# A minibinder for the S4 domain of ribosome-associated quality control protein P2

The target was the S4 RNA-binding domain of ribosome-associated protein quality control protein P2 from Bacillus subtilis: LRLDAVCASMSRQSRQKSQTLVKNGLVKVNWKVVEDPSYIVAEGDMLSIRGFGRCSLTKIEGKTKKDKWRV

The starting design was a 94-residue minibinder: SSPVEFLMNEMEAEVPAVLKKLSAKQQAAIIRVLNALVRKAMAQKTSGPKKTGRKILRLFQKHAKKIEALPGGSHFARPFAKVERKFKRFIASL

Predicted starting complex, target first:
Amino acid sequence: LRLDAVCASMSRQSRQKSQTLVKNGLVKVNWKVVEDPSYIVAEGDMLSIRGFGRCSLTKIEGKTKKDKWRV
Amino acid sequence: SSPVEFLMNEMEAEVPAVLKKLSAKQQAAIIRVLNALVRKAMAQKTSGPKKTGRKILRLFQKHAKKIEALPGGSHFARPFAKVERKFKRFIASL
Repeated sequence: LRLDAVCASMSRQSRQKSQTLVKNGLVKVNWKVVEDPSYIVAEGDMLSIRGFGRCSLTKIEGKTKKDKWRV
Repeated sequence: SSPVEFLMNEMEAEVPAVLKKLSAKQQAAIIRVLNALVRKAMAQKTSGPKKTGRKILRLFQKHAKKIEALPGGSHFARPFAKVERKFKRFIASL
């Protein structure tokens, strides 16, 4: 599951807008900035998008569960 | 904001800069404990925000001690003390 796709789901923004967020350094995976929209997100990763909040991906296969925390 | 949101915001202000000082191996071990803290803090459900905040404070203290004991983890001592002080003030205001 690509980082830009997860970000689009979290932020409820287009895939293209989410790629821009990632490329502009507004997304962190596991407390570190990731600027590669094709980065593959793994189960257990902690994601944050500046301005939109934080999400932990707990199950990826067949079911997306987001334990959402928003600022 | 909720106690978990407050704690996470304060940690976001401190943690990335400290991680940058560490090797990839050190970072991975510390991130595992950080993520465990976040998951446990997000799972706290009580009838009141002050009670929830106190439970999350104990979780933070436990995990901070674990992190500080890991290789490279001593770099978190002052940042975590700062986070703890601010979080205690937040809880007192609830």

The site consisted of target strands carrying Lys28, Met46, Arg54 and Arg70, beside a loop bearing Asn30, Trp31 and Lys32. Two binder helices covered it. Their Met11, Val15, Ile31, Leu34 and Val38 gathered around the target's Trp31, while Glu12 paired with target Lys28 and Arg54, and Asn35 hydrogen-bonded to target Asn30 and Trp31.

All structures, and every judgment of whether binding rose, fell or held, were computed rather than measured.

## The helices around Trp31 and Arg54

M11L, applied to the starting design, yielded a binder predicted to be equivalent, and was not kept. Leucine lay against the target's Trp31 as methionine had, suggesting that either nonpolar side chain could cover the ring. Binder Met8 gained contact with target Trp31 and Met46, while binder Glu12 lost its salt bridge to Lys28.

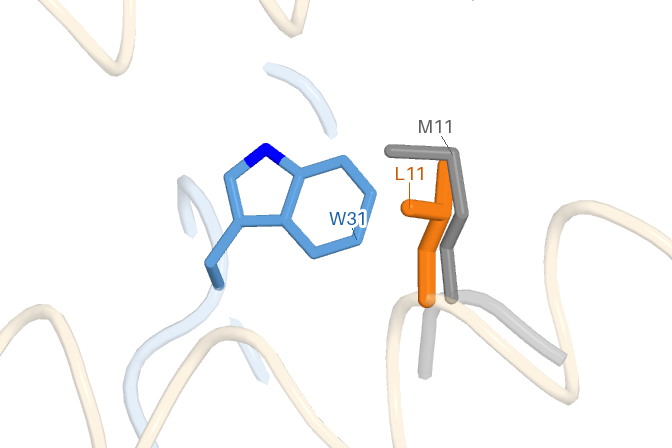
M11L beside target Trp31, with the old side chain in gray, the new one in orange and the target's residues in blue. In every panel, a dashed line is a polar contact in that particular model; the text goes by what most predictions agree on, which may be fewer bonds.

The mutant combining E5V, M8D, I31L and L34S ranked worse than the start in predicted binding. It could not be placed reliably on the target. Binder Met8 had rested against target Arg54 and Trp69, and Leu34 against Trp31, so short polar replacements may have removed useful packing, although no mutation was isolated.

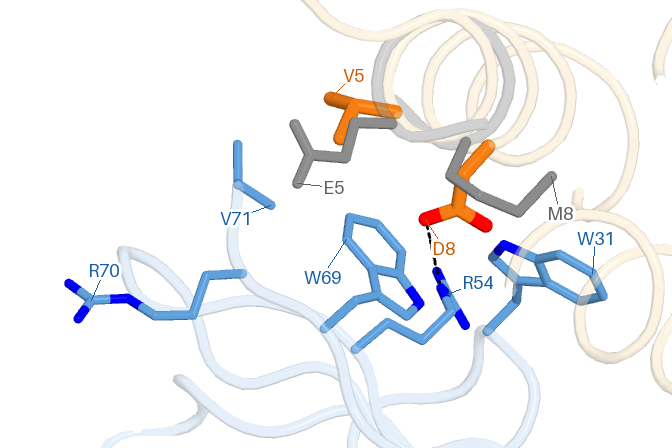
M8D and E5V near target Arg54, Trp69 and Arg70.

V4Y was likely neutral for predicted binding, leaving the start as the best design so far. Valine had grazed the target's Trp69, and tyrosine only brushed its Arg54. Binder Leu19 came into contact with target Trp31 as Ile31 withdrew. The larger ring apparently found little to grip at this edge.

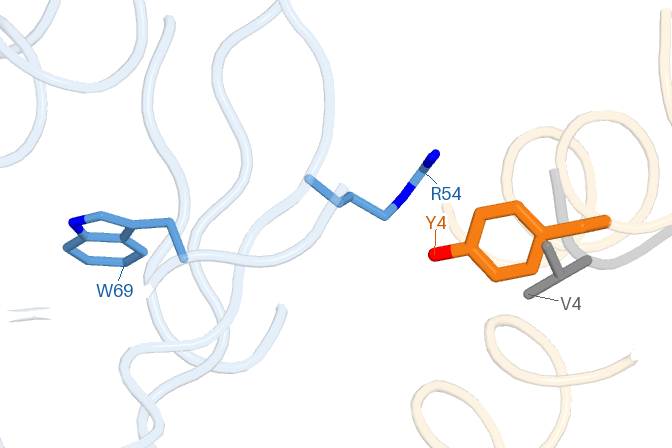
V4Y with target Arg54 and Trp69.

For E5D, M8L, E12D and A13D together, computed binding was slightly higher, and this mutant became the best design so far. Binder Leu8 preserved the contacts with target Arg54 and Trp69. Asp12 left the target's Trp31 but still paired with Lys28 and Arg54, so a shorter acid could reach both positive charges. Binder Asp5 remained peripheral, and Asp13 had no steady partner. These contacts did not explain the small gain.

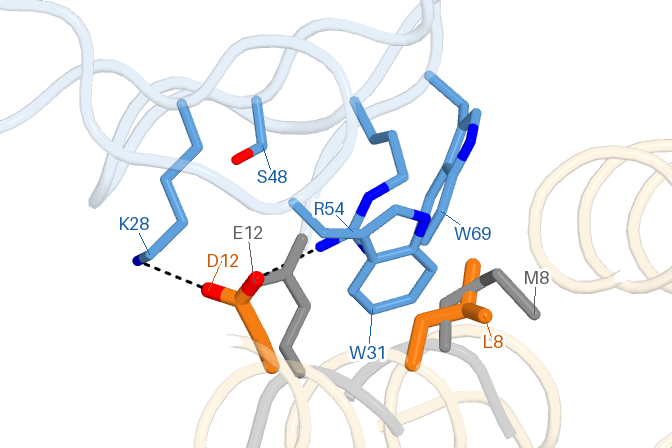
E12D and M8L with target Lys28, Trp31, Arg54 and Trp69.

## The Trp31 loop, Met46 and the rim near Val71

Carrying L19W, I31S, V38W and R39Q, the modelled complex appeared far less stable than that of the best design so far. No dependable arrangement emerged. Binder Val38 had touched target Trp31 and Met46, where tryptophan may have been too bulky. Also at risk were Ile31's contact with target Asn30 and Arg39's hydrogen bond to the target backbone at Gly44.

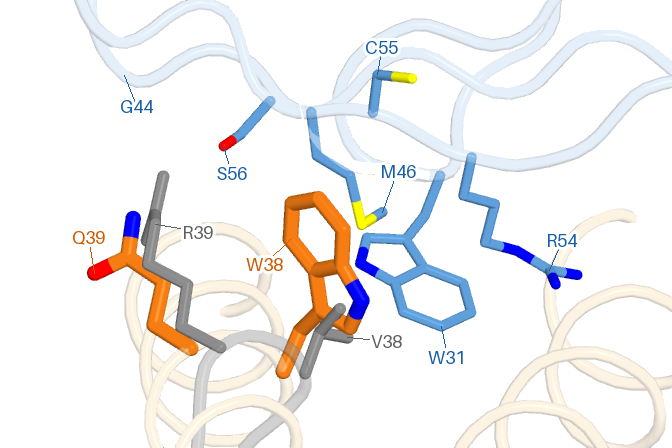
V38W and R39Q near target Trp31, Gly44 and Met46.

L8H, N9S, M11S and N35I yielded a binder predicted to be far looser, with an uncertain position on the target. Binder Leu8 and Met11 had supplied nonpolar contacts to target Arg54, Trp69 and Trp31, and both became more polar. Isoleucine, meanwhile, lacked the amide of Asn35, which had hydrogen-bonded to the target loop. Any of these changes could have contributed.

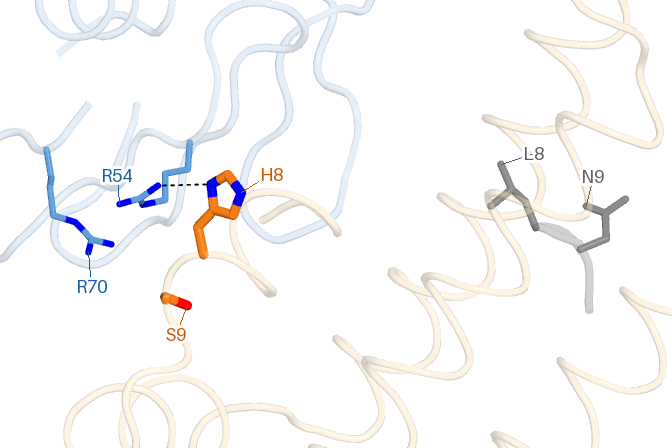
L8H and N9S near target Arg54 and Arg70, with the earlier binder superimposed on the new pose.

Against the best design so far, D5L ranked worse in predicted binding. Aspartate had skimmed the target's Trp69, Arg70 and Val71. Leucine settled against Val71, but binder Leu8 lost contact with target Arg54. Removing an acid near basic target residues may have cost more than the new nonpolar contact returned.

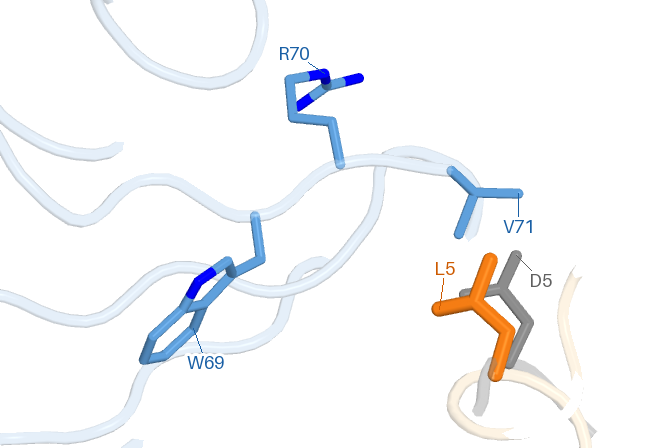
D5L with target Trp69, Arg70 and Val71.

N9F, V15Y, I31S and V38Y were together predicted to be strongly detrimental to binding. The geometry of this mutant's complex remained unresolved. Both binder valines had bordered the target's Trp31, so tyrosines may have crowded its ring, though their effects could not be separated from those of the other mutations.

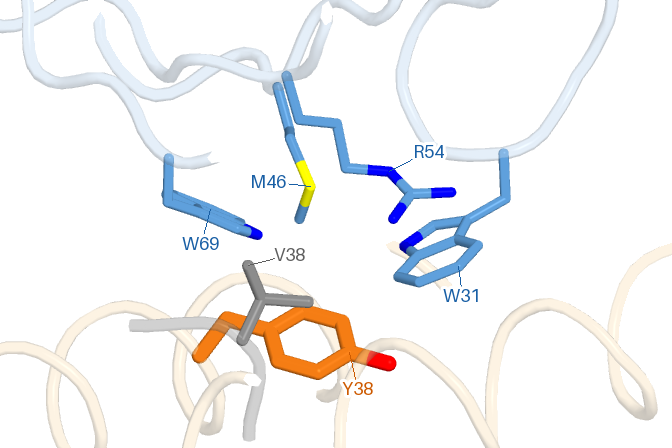
V38Y near target Trp31, Met46 and Arg54.

For D5Y, D12E, V15W and N35T, computed binding was far lower. No trustworthy placement was found. Glutamate at binder position 12 had been accommodated in the starting design, making the other changes likelier causes: a lost acid at the rim, added bulk against target Trp31, and the replacement of Asn35 by a threonine perhaps too short to keep its hydrogen bonds.

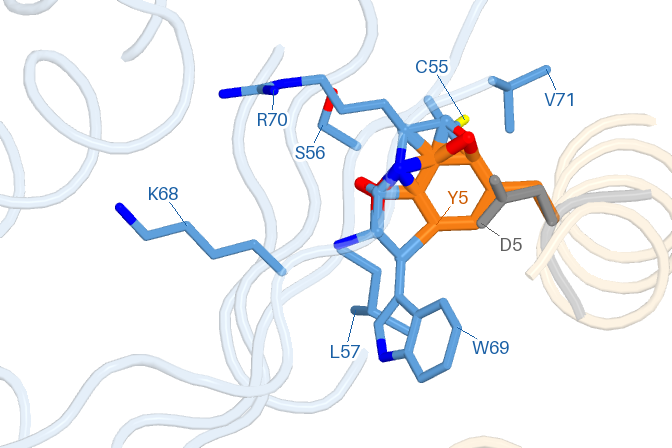
D5Y near target Trp69, Arg70 and Val71, with the earlier binder superimposed on the new pose.

With L34I and N35R, the modelled complex appeared far less stable. Its new contacts could not be assigned. Binder Leu34 had leaned on target Trp31, and Asn35 had touched Met46 while hydrogen-bonding to the target loop. A long, charged arginine probably fitted that space poorly, although the different branching of isoleucine may also have mattered.

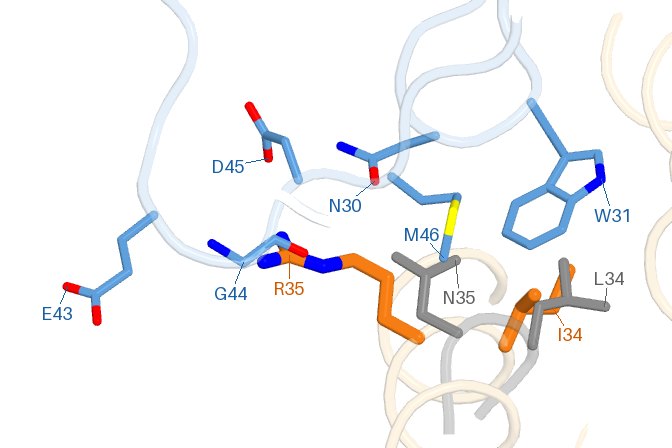
N35R and L34I near target Asn30, Trp31 and Met46.

L19D, applied to the best design so far, yielded a binder predicted to be looser. Leucine had lightly touched the target's Asn30, Trp31 and Lys32, whereas aspartate held no lasting contact. The binder shifted, bringing its Val18 onto Trp31 but separating its Pro16 from target Lys28 and its Gln27 from Lys32. Even a light nonpolar contact may therefore have helped to seat the helices.

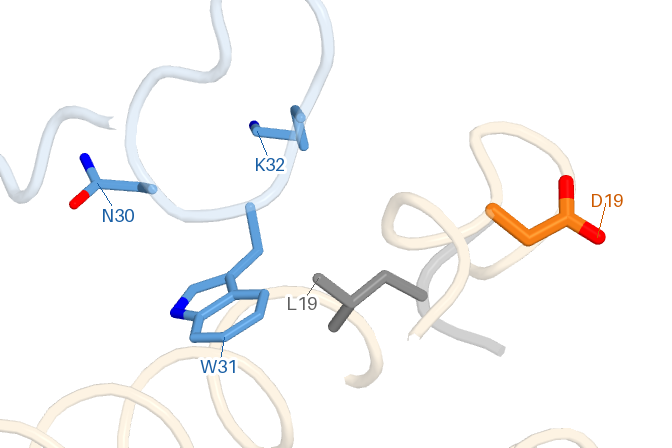
L19D beside target Asn30, Trp31 and Lys32.

## The second helix and the target's basic residues

The mutant with V38A and K45P ranked better in predicted binding and became the best design so far. Ala38 kept contact with target Met46 while giving up Trp31, and binder Met42 now reached target Arg54. The smaller side chain may have let the helix settle closer. Binder position 45 had no steady target contact before or after, but proline could have stiffened its loop, so neither mutation could be credited alone.

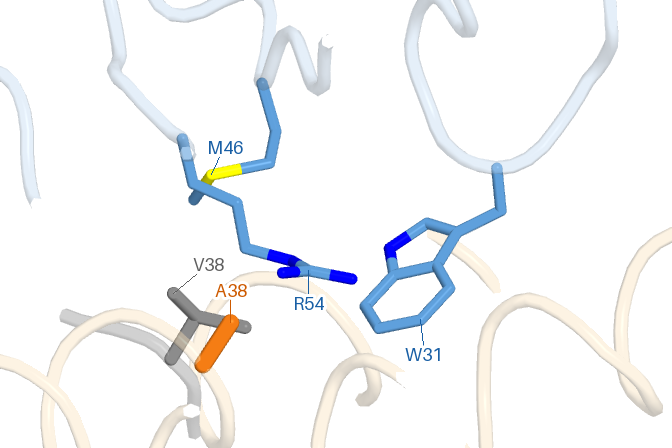
V38A with target Trp31, Met46 and Arg54.

M42E was expected to be neutral for binding and was not retained. Methionine had lain along target Arg54 and Arg70, with a backbone hydrogen bond to the latter. Glutamate instead formed salt bridges to target Lys68 and Arg70, and binder Asp5 also paired with Arg70. Charge pairing apparently made up for the contacts it displaced.

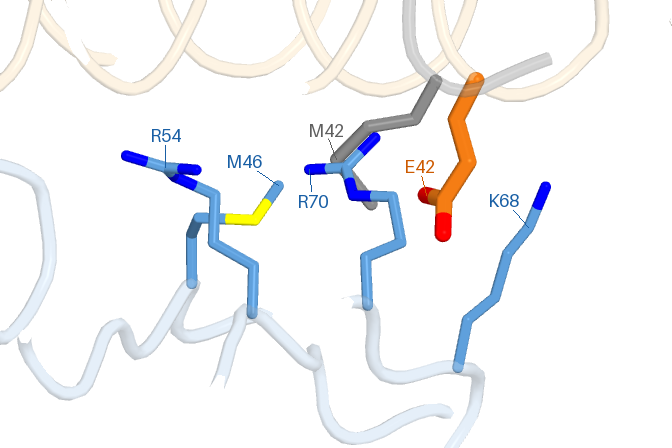
M42E with target Arg54, Lys68 and Arg70.

For V4K, A29D, I31T and V33I, computed binding held steady, and the best design so far was unchanged. Binder Lys4, Asp29 and Ile33 made no persistent contact with the target. Thr31 met target Asn30 as isoleucine had, suggesting that a smaller, more polar branched side chain sufficed there.

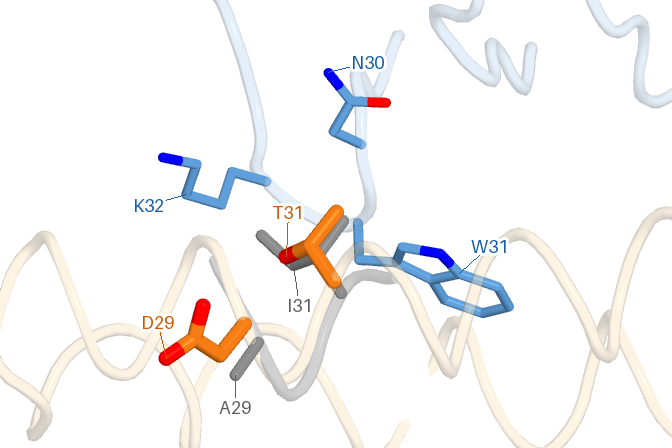
I31T and A29D with target Asn30, Trp31 and Lys32.

Carrying D12L, D13E, Q27E and M42Y, the modelled complex was probably less stable. Leu12 touched target Lys28, Trp31 and Ser48, but forfeited aspartate's hydrogen bond to Ser48 and salt bridge to Arg54. Glu13 preserved a pairing with target Arg50, and Glu27 turned a hydrogen bond with target Lys32 into a salt bridge. The binder shifted, its Tyr42 meeting target Leu57 and its Leu8 leaving Arg54. The altered hold on Arg54 was one plausible cause.

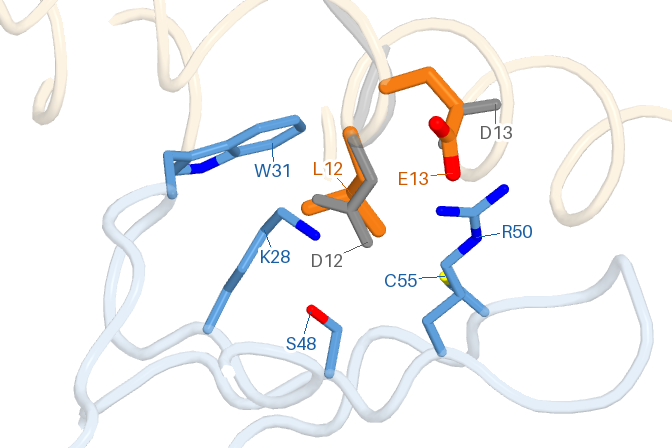
D12L and D13E near target Lys28, Trp31, Ser48 and Arg50, with the earlier binder superimposed on the new pose.

D5W and M42E together yielded a binder predicted to be looser. Where aspartate had only grazed target Val71, tryptophan spread over Gly53, Arg54 and Arg70. Binder Glu42 paired with Arg54, and Leu8 lost its backbone hydrogen bond to that residue. Since M42E alone had been neutral, the loss pointed to Trp5, by itself or in combination, despite its broader contact.

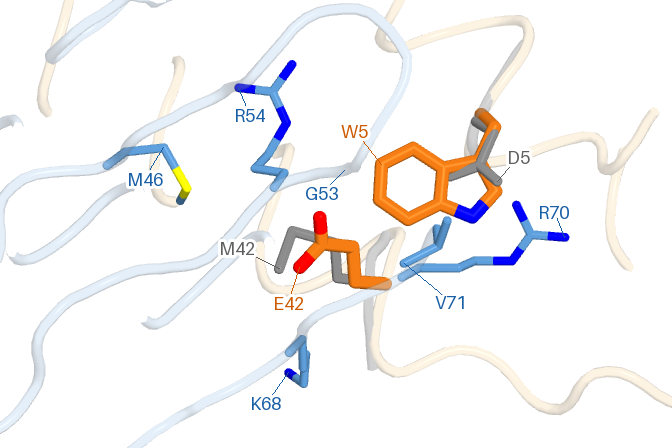
M42E and D5W with target Gly53, Arg54, Lys68 and Arg70.

Compared with the best design so far, N9D with M11Y ranked worse in predicted binding. Asp9 turned a glancing contact with target Arg54 into a salt bridge, and Tyr11 stayed against target Trp31. However, binder Asp12 lost its contact with target Lys28, and Arg39 its hydrogen bond to the target's Gly44 backbone. The rigid tyrosine may have disturbed the fit, but neither mutation was tested alone.

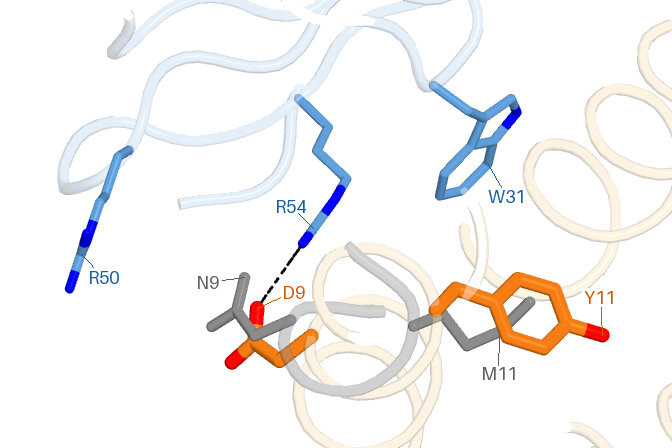
M11Y and N9D with target Trp31, Arg50 and Arg54.

A41L was predicted to be slightly beneficial for binding and was kept. Alanine had made no steady target contact, and leucine only just reached the target's Arg70. The benefit may have been indirect, since binder Met42 gained contact with target Cys55 and binder Gln44 formed a backbone hydrogen bond to Arg70.

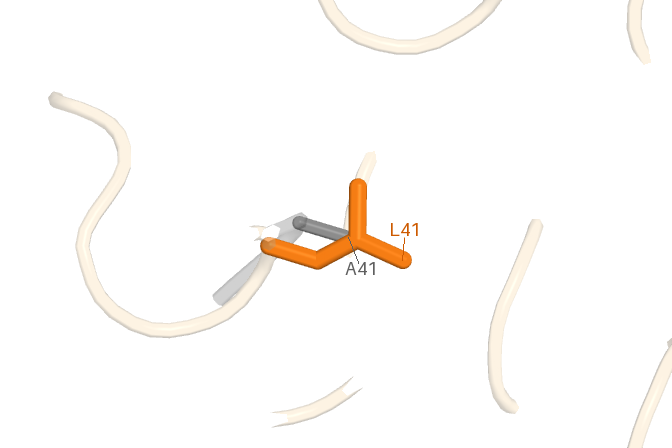
A41L, with no target residue near enough to be drawn.

## The whole interface

The best design overall carried E5D, M8L, E12D, A13D, V38A, A41L and K45P: SSPVDFLLNEMDDEVPAVLKKLSAKQQAAIIRVLNALARKLMAQPTSGPKKTGRKILRLFQKHAKKIEALPGGSHFARPFAKVERKFKRFIASL

It ranked far above the start in predicted binding, and its interface was modelled with confidence.

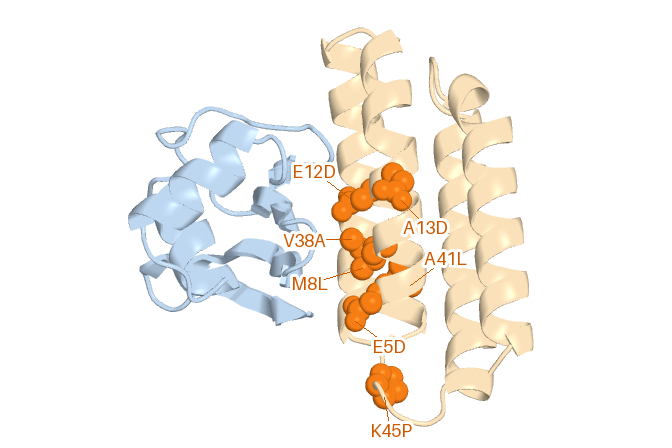
The final complex, with the target in pale blue, the binder in pale orange and the side chains that differ from the start as orange spheres.

The predictions favored a collar of moderately sized nonpolar side chains around the target's Trp31, supplied by binder Met11, Val15, Leu19 and Leu34, with leucine also tolerated at position 11. Beside it, binder Asn35 hydrogen-bonded to target Asn30 and Trp31, a small Ala38 met target Met46, and Arg39 reached target Gly44 and Ser56. Every mutant that replaced Asn35 or put an aromatic ring at binder position 15 or 38 fared far worse, although each also carried other mutations.

Along the target's basic surface, the favored binder set Asp5 against Arg70, Asp12 against Arg54 and Ser48, and Asp13 against Arg50. Its Leu8 and Met42 added packing around Arg54, and glutamate served about as well at position 42. Binder position 4 was permissive, and position 31 accepted threonine. The predictions argued against large nonpolar residues at binder position 5, aspartate at 19 and, less certainly, tyrosine at 11 or loss of the acid at 12. They favored preserving the fit around Trp31 and the charge pairing beside it over adding bulk to reach more of the target.